A lysine in a surface loop stands out at this site on an inclusion body protein from Pseudomonadota: the starting design, a 64-residue minibinder, meets it with packing, hydrogen bonding and a salt bridge. All structures here are computed, and every effect on binding is a prediction drawn from them rather than a measurement.

Target sequence: MSKSNTIQLTNNTQYILVLHSLSGSGDYWSGDYPPAYLRPNDTLIFTNSLDSGDLSGSARFDILDTVYKRCPDATNVQLDWHNPVGAANYGSGSVVGNTAGFFNVGSPTISGDNVGHPTFAWTVTGP

Starting binder: MKKTGFTVEEVLQEFDEETQKVLKKLVKEVKKAKDKEKAFEKALKKIDFRAQSYLALAYDEITA

Co-folded model of the target and the binder:
Amino acid sequence: MSKSNTIQLTNNTQYILVLHSLSGSGDYWSGDYPPAYLRPNDTLIFTNSLDSGDLSGSARFDILDTVYKRCPDATNVQLDWHNPVGAANYGSGSVVGNTAGFFNVGSPTISGDNVGHPTFAWTVTGP
Amino acid sequence: MKKTGFTVEEVLQEFDEETQKVLKKLVKEVKKAKDKEKAFEKALKKIDFRAQSYLALAYDEITA
Repeated sequence: MSKSNTIQLTNNTQYILVLHSLSGSGDYWSGDYPPAYLRPNDTLIFTNSLDSGDLSGSARFDILDTVYKRCPDATNVQLDWHNPVGAANYGSGSVVGNTAGFFNVGSPTISGDNVGHPTFAWTVTGP
Repeated sequence: MKKTGFTVEEVLQEFDEETQKVLKKLVKEVKKAKDKEKAFEKALKKIDFRAQSYLALAYDEITA
């Protein structure tokens, strides 16, 4: 039975989120693959799929300071998502680094999972 | 929202000197191409996700 994970990330900050790294256990990618960056108030959407088996992935987005046009190497968004065979879907999100306290992201809203094709949706909030 | 306005030099600051040389060469080849948008898409496939993401911020300069 084929499975897919659709990943949705909304940037509700005044910063740019820049894709640093991405992994997924699925063989097929569609949508904004590979996602490059996410401007303030934009949403990225991409899908990773597999013919059978556990399907999971992770991503890191650097938070880019638009004034200095640099990414402080200590502050980034980390996301992970899991669609295991025979178990409930789950995921997480966090901001790590020296300025992480100005931002928020948490567990994704998980929707659409009635045949193994969930959407994992996060919103990053901040100044 | 205002345009980002990133230049190639600004985005390259996130990379070491050797990587900057490689990325600058790729950008030069794109800027010489007749169809710069297509050339840029091809060039991005030759480099890792981080480099693709940062160069994409300078899309307007690279494909101008």

That lysine, target Lys69, contacts binder Gly5, Phe6 and Glu10, while binder Glu14 engages target Arg70 and Cys71. The binder's fourth helix lays Phe49, Arg50, Ser53, Tyr54, Ala56 and Leu57 across the target's strands and the loop around target Tyr37. Each mutant is made from and compared with the current lead, initially the starting design, and all mutations are in the binder.

## Met1→Gln + Arg50→Ile

Met1→Gln + Arg50→Ile is predicted to weaken binding greatly. Met1, at the binder's N-terminus, has no persistent target contact, whereas Arg50 rests against target His20. The mutant cannot be placed reliably on the target. Loss of the long, charged arginine is the likelier cause, although the mutations are not tested separately.

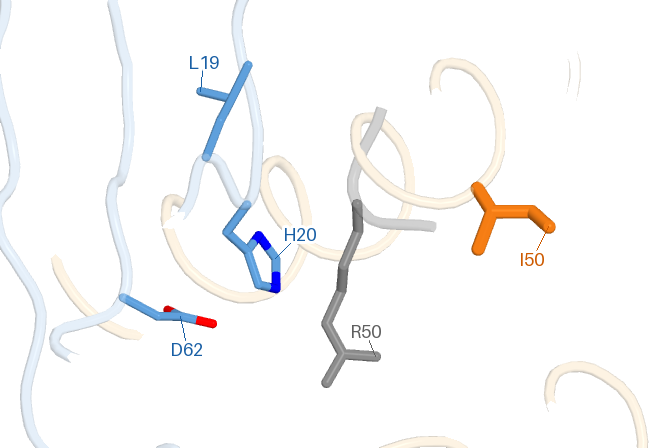
Arg50→Ile overlaid on the earlier pose near target Leu19, His20 and Asp62, with the old side chain gray, the new one orange and target residues blue. Here and below, any dashes link polar atoms that lie close in one sampled model; some don't hold up in repeat predictions, and the text doesn't count them.

## Phe6→Trp

Phe6→Trp is expected to reduce affinity sharply. From a binder loop, Phe6 nestles against target Ile16, Leu64 and Lys69, whose hydrocarbon portions suit a phenyl ring. Tryptophan yields no convincing bound arrangement, suggesting that its larger ring system does not fit.

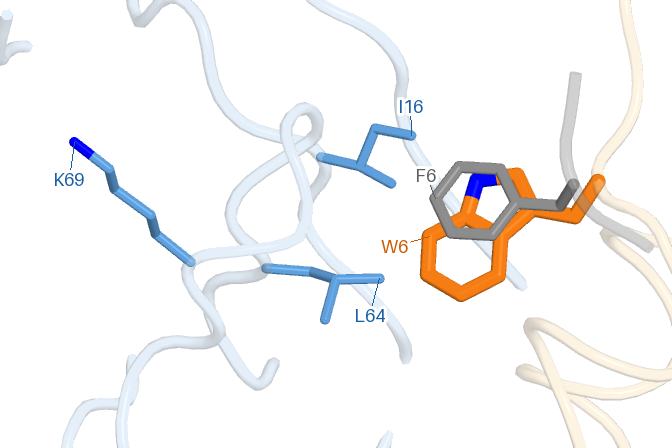
Phe6→Trp beside target Ile16, Leu64 and Lys69.

## Phe49→Thr

Phe49→Thr is predicted to strengthen binding, and this mutant becomes the current lead. The phenylalanine reaches from the fourth helix to target Leu22, Tyr33 and Pro34, while threonine lies against target Leu19 instead. Binder Arg50 now also forms a backbone-to-backbone hydrogen bond with target His20 and a salt bridge with target Asp62, so the smaller residue may let the helix settle better on the strands.

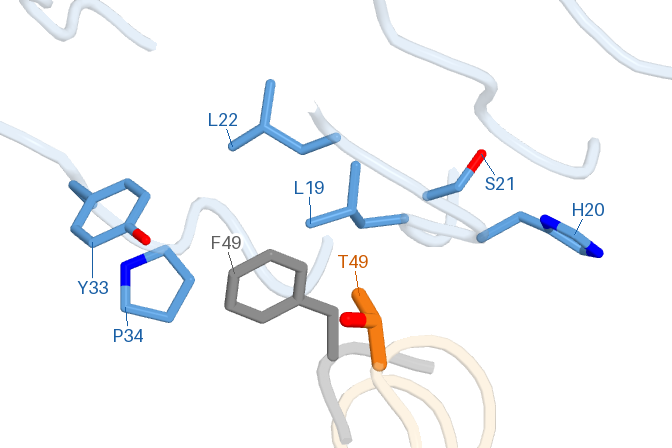
Phe49→Thr with target Leu19, Leu22, Tyr33 and Pro34.

## Arg50→Phe + Leu57→Gly

Arg50→Phe + Leu57→Gly is computed to be highly unfavorable. In the current lead, Arg50 engages target His20 and Asp62, and Leu57 leans on target Tyr37; the mutant has no well-defined binding mode. Phenylalanine cannot form the salt bridge, and glycine removes a nonpolar side chain and tends to destabilize helices, so either could be responsible.

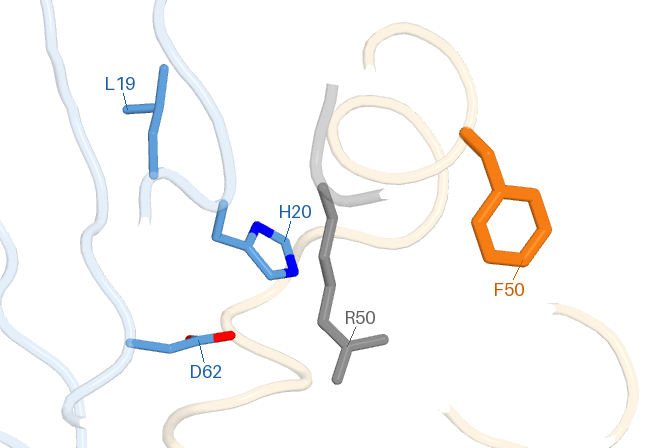
Arg50→Phe superimposed on the earlier pose, with target Leu19, His20 and Asp62.

## Leu57→Glu

With Leu57→Glu, affinity is expected to fall steeply. Leucine offers a hydrophobic surface to the ring of target Tyr37, and no dependable complex emerges with glutamate. The cost of stripping water from a carboxylate in this nonpolar setting is a plausible reason.

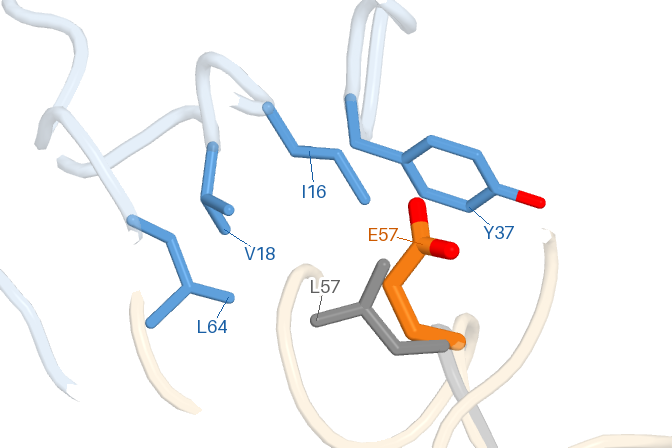
Leu57→Glu overlaid on the earlier pose among target Ile16, Val18, Tyr37 and Leu64.

## Phe6→Tyr

Phe6→Tyr is predicted to leave binding essentially unchanged, and the current lead keeps phenylalanine. Phe6 touches target Ile16, Leu64, Thr66 and Lys69, of which tyrosine retains only Leu64. Binder Ser53 also loses its hydrogen bond to the backbone of target Ala36. These losses do not explain the neutral result, though a ring of similar size appears to be tolerated.

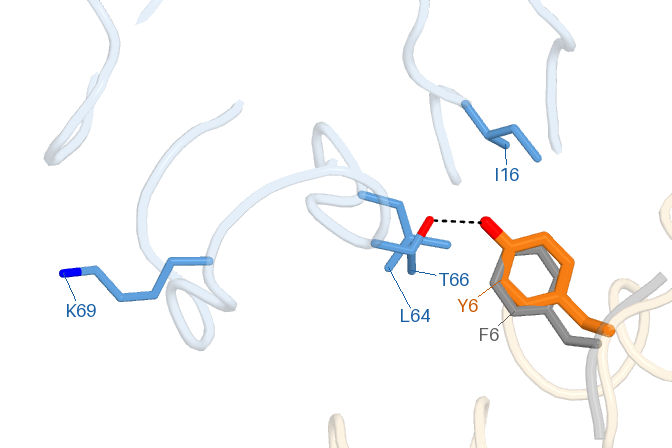
Phe6→Tyr beside target Ile16, Leu64, Thr66 and Lys69.

## Thr49→His

Thr49→His is expected to reduce affinity substantially. Threonine's packing against target Leu19 gives way to hydrogen bonding and packing with target Tyr33, and binder Met1 gains contact with target Tyr37. The new contacts do not themselves account for the decline. Like the original phenylalanine, however, histidine is a ring that reaches Tyr33 rather than Leu19, hinting that a compact residue seats the helix better.

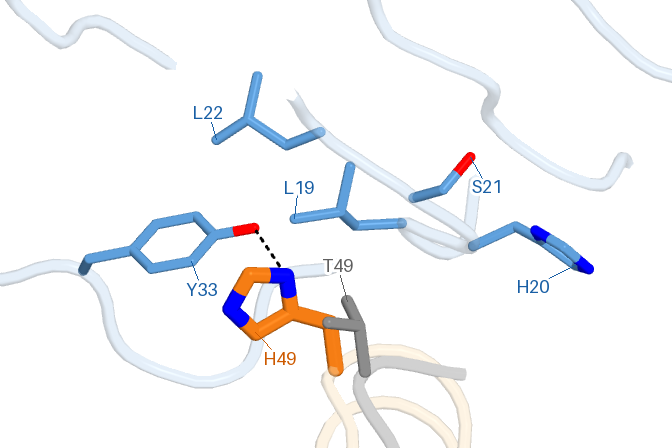
Thr49→His with target Leu19, Ser21, Leu22 and Tyr33.

## Ser53→Met

Ser53→Met is computed to be strongly unfavorable. From the fourth helix, Ser53 touches target Leu19 and hydrogen bonds to the backbone of target Leu19 and Ala36. The mutant's position on the target is uncertain, probably because methionine lacks the hydroxyl and is too long for such a close approach.

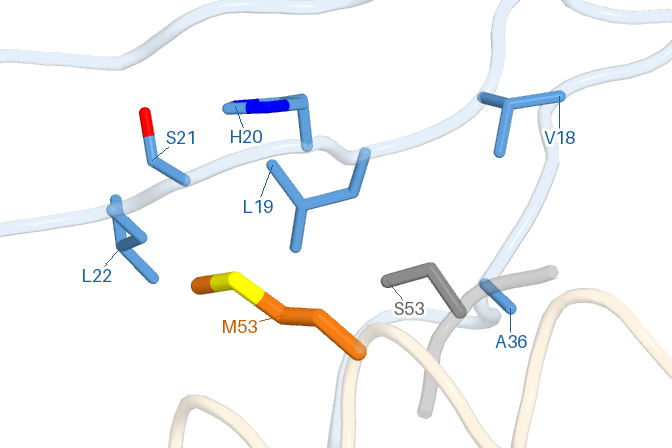
Ser53→Met near target Val18, Leu19, His20 and Ala36.

## Glu10→Tyr + Ser53→Ile

For Glu10→Tyr + Ser53→Ile, the prediction is much weaker binding, with no credible docked structure. Glu10, in the binder's first helix, forms a salt bridge with target Lys69 that tyrosine cannot reproduce. Isoleucine puts a branched hydrocarbon where Ser53 meets polar groups of the target backbone. The share due to each mutation is unresolved.

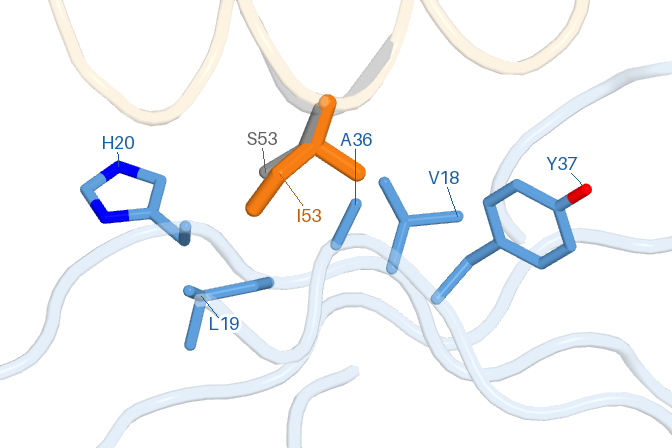
Ser53→Ile laid over the earlier pose, with target Leu19, Ala36 and Tyr37.

## Tyr54→Met + Leu57→Val

Tyr54→Met + Leu57→Val is predicted to weaken binding severely. Tyr54 lies against target Val18 and Leu64 and hydrogen bonds to target Asp62, while Leu57, a helical turn away, contacts target Tyr37. Both replacements are hydrophobic, yet the mutant finds no reliable placement. Shape or hydrogen bonding therefore seems to matter at one or both positions.

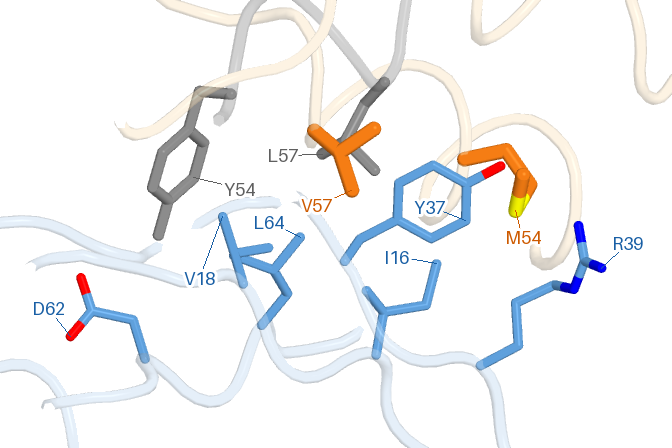
Tyr54→Met + Leu57→Val with target Ile16, Val18, Tyr37, Asp62 and Leu64.

## Gln13→Pro

Gln13→Pro is computed to be roughly neutral and is not carried forward. Neither residue holds a lasting target contact from this position in the first helix, which may explain the tolerance. Binder Phe6 loses its packing against target Lys69 at no evident cost.

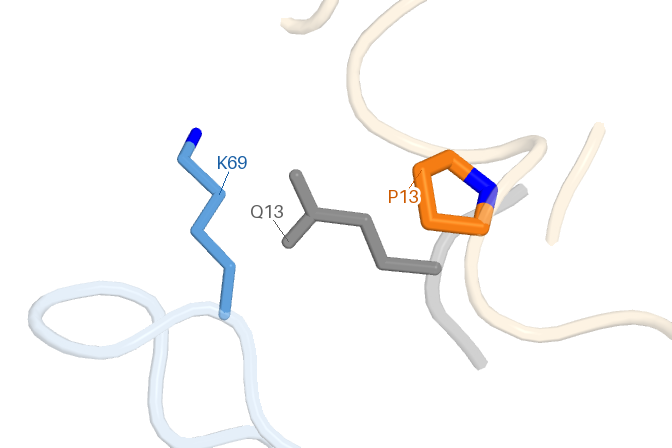
Gln13→Pro near target Lys69.

## Tyr54→Lys

Tyr54→Lys is expected to reduce affinity greatly, and the modeled complex becomes unreliable. Lysine could in principle pair with target Asp62, the tyrosine's hydrogen-bond partner. It lacks the flat ring that covers target Val18 and Leu64, however, and a complementary charge apparently cannot substitute.

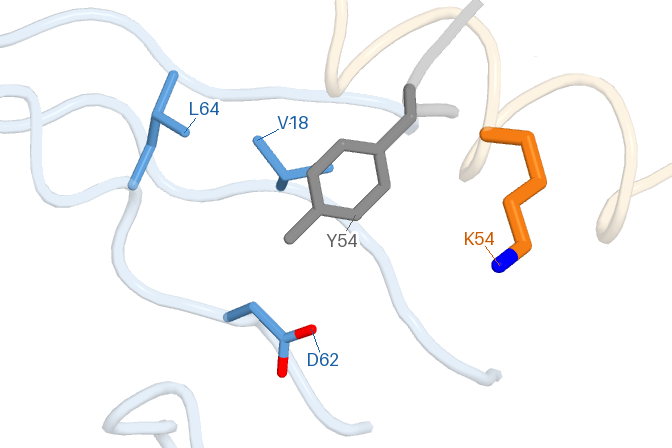
Tyr54→Lys beside target Val18, Asp62 and Leu64.

## Thr49→Glu

Thr49→Glu is predicted to weaken binding markedly. Threonine's contact with target Leu19 is replaced by no interpretable interface. Glutamate is longer and charged, and together with the phenylalanine and histidine results this suggests a preference for a small, neutral side chain.

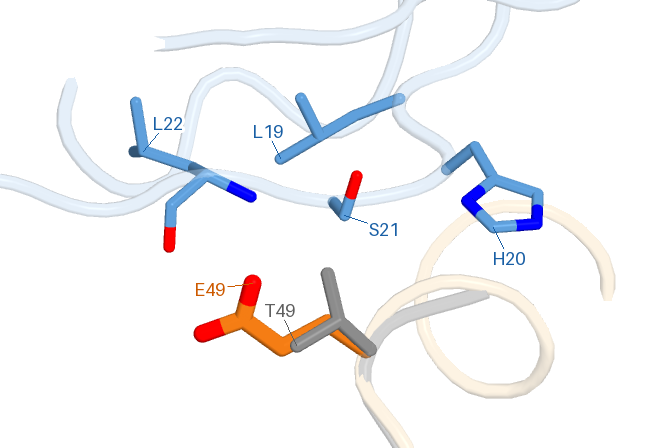
Thr49→Glu superimposed on the earlier pose along target Leu19, His20, Ser21 and Leu22.

## Phe6→Lys

Phe6→Lys is computed to be very unfavorable, leaving the binding mode undefined. The mutation removes the ring that sits on target Ile16 and Leu64 and would bring a positive charge close to target Lys69. Both lost hydrophobic packing and repulsion may contribute.

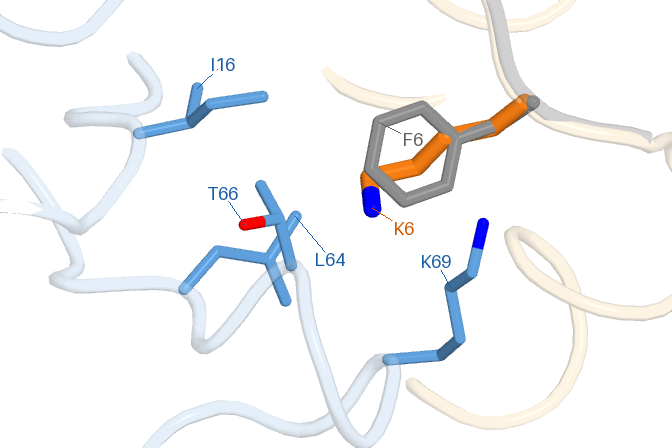
Phe6→Lys overlaid on the earlier pose, with target Ile16, Leu64, Thr66 and Lys69.

## Glu10→Asp + Glu14→Asp

Glu10→Asp + Glu14→Asp is expected to enhance affinity, and both mutations join Thr49 in the current lead. Asp10 still touches target Lys69 but gives up the salt bridge. In the loop after the first helix, Asp14 keeps the hydrogen bond to the backbone of target Cys71 and packs against that residue instead of target Arg70.

Elsewhere, binder Gln13 gains a hydrogen bond to the backbone of target Lys69, binder Leu57 reaches target Val18, and binder Ser53 loses its hydrogen bond to target Ala36. The shorter acids may let the binder sit closer to the target loop, but neither can be credited alone.

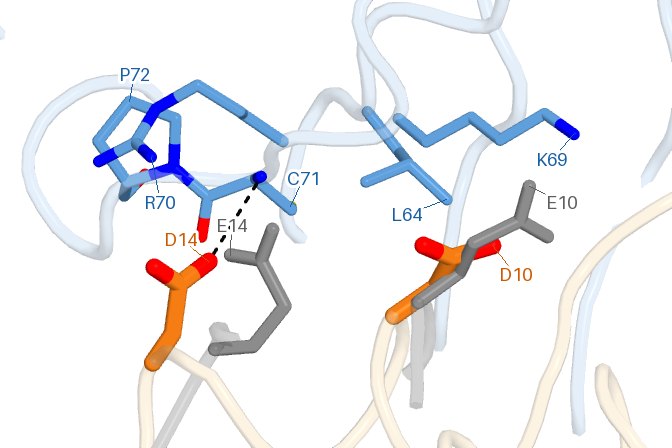
Glu10→Asp + Glu14→Asp with target Lys69, Arg70, Cys71 and Pro72.

## Arg50→Leu

Arg50→Leu is predicted to weaken binding drastically, and no trustworthy complex results. In the current lead, Arg50 packs against target His20 and shares a backbone hydrogen bond with it, without the earlier salt bridge. Leucine has the same backbone groups, so the arginine's reach or charge is probably what matters. The earlier double mutants with isoleucine or phenylalanine here are consistent with this.

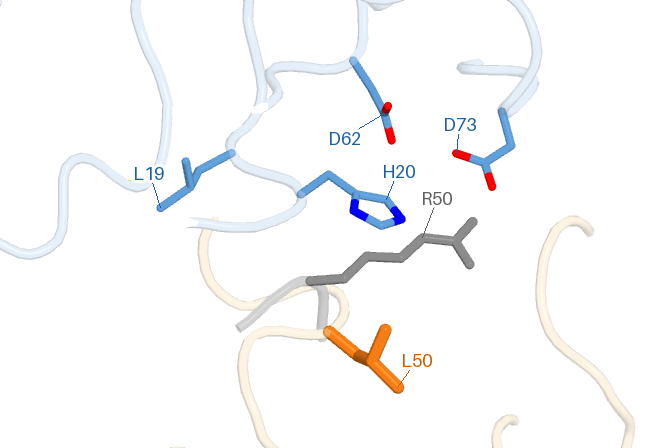
Arg50→Leu laid over the earlier pose near target Leu19, His20, Asp62 and Asp73.

## Thr4→Lys + Ala56→Gln

Thr4→Lys + Ala56→Gln is expected to reduce affinity by a wide margin. Thr4, in the binder's N-terminal loop, and Ala56, in its fourth helix, both rest on target Tyr37. The mutant does not dock convincingly, perhaps because one or both of the longer side chains crowd that ring.

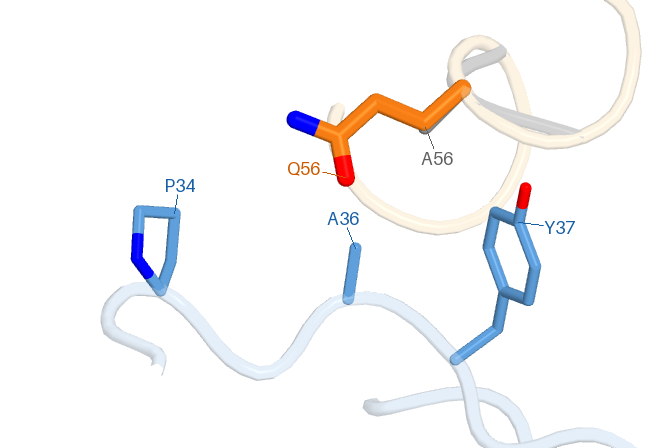
Ala56→Gln superimposed on the earlier pose beside target Pro34, Ala36 and Tyr37.

## Lys2→Arg + Ser53→Gln

Lys2→Arg + Ser53→Gln is computed to be highly unfavorable, with no clear bound orientation. Lys2, near the binder's N-terminus, only grazes target Arg39. Ser53 fits against target Leu19 and Ala36 and hydrogen bonds to the Leu19 backbone. Glutamine's bulk is thus a likelier cause than the conservative change at position 2, though this mutant cannot distinguish them.

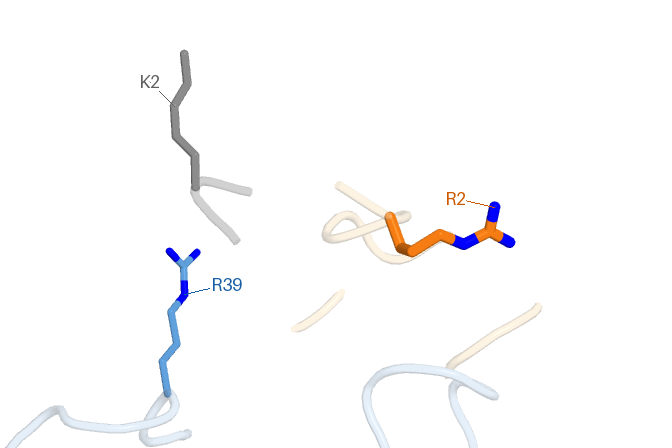
Lys2→Arg overlaid on the earlier pose near target Arg39.

## Ser53→Asp

Ser53→Asp is predicted to weaken binding greatly, and the binder again lacks a reliable placement. Although fairly small, charged aspartate cannot donate a side-chain hydrogen bond and would face the backbone around target Leu19 and Ala36. Taken with methionine, isoleucine and glutamine, it points to a tight space suited to a small hydroxyl-bearing residue.

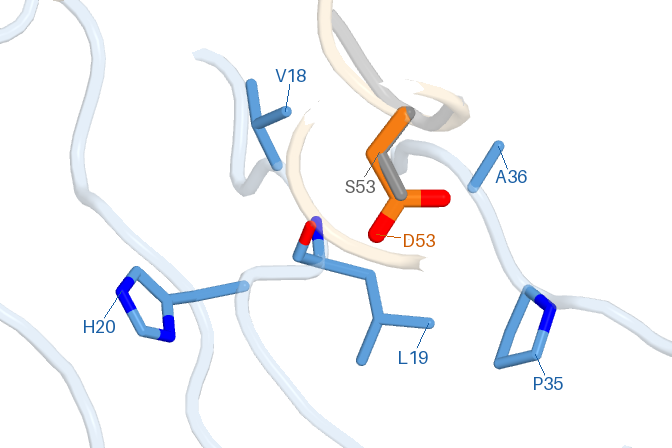
Ser53→Asp laid over the earlier pose among target Val18, Leu19, Pro35 and Ala36.

## The final design and what the target favors

The best design carries Glu10→Asp + Glu14→Asp + Phe49→Thr. It is predicted to bind far more strongly than the starting design, and its interface is modeled with confidence.

Final binder: MKKTGFTVEDVLQDFDEETQKVLKKLVKEVKKAKDKEKAFEKALKKIDTRAQSYLALAYDEITA

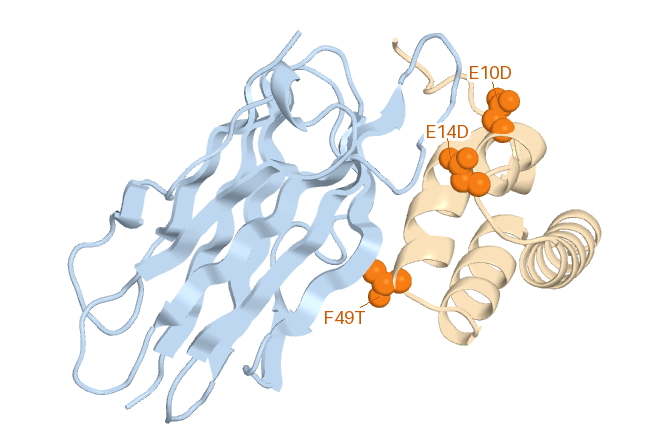
The final complex, with the target pale blue, the binder pale orange and the side chains that differ from the start as orange spheres.

The predictions favor a fourth helix with small, neutral residues where it approaches target Leu19. Binder Thr49 packs against target Leu19 and Ser21, and binder Ser53 hydrogen bonds to the Leu19 backbone. Larger binder residues flank them: Arg50 lies along target His20, Tyr54 covers target Val18 and Cys71 while hydrogen bonding to target Asp62, and Leu57 meets target Ile16, Val18 and Tyr37. The small binder residues Thr4 and Ala56 complete the packing around Tyr37.

Near the target's lysine loop, the models favor a single aromatic ring at binder position 6, where phenylalanine contacts target Ile16, Leu64 and Lys69 and tyrosine does about as well. They also prefer aspartates to glutamates at binder positions 10 and 14, tested only as a pair, in an arrangement where binder Gln13 hydrogen bonds to target Lys69 and Arg70. Preserving every salt bridge appears less important than a close fit.

The changes predicted to be most costly are bulk or negative charge at binder positions 49 and 53, tryptophan or lysine at 6, a hydrophobic replacement for Arg50, lysine at 54 and glutamate at 57. Enlarging Thr4 and Ala56 together is also computed to be strongly unfavorable.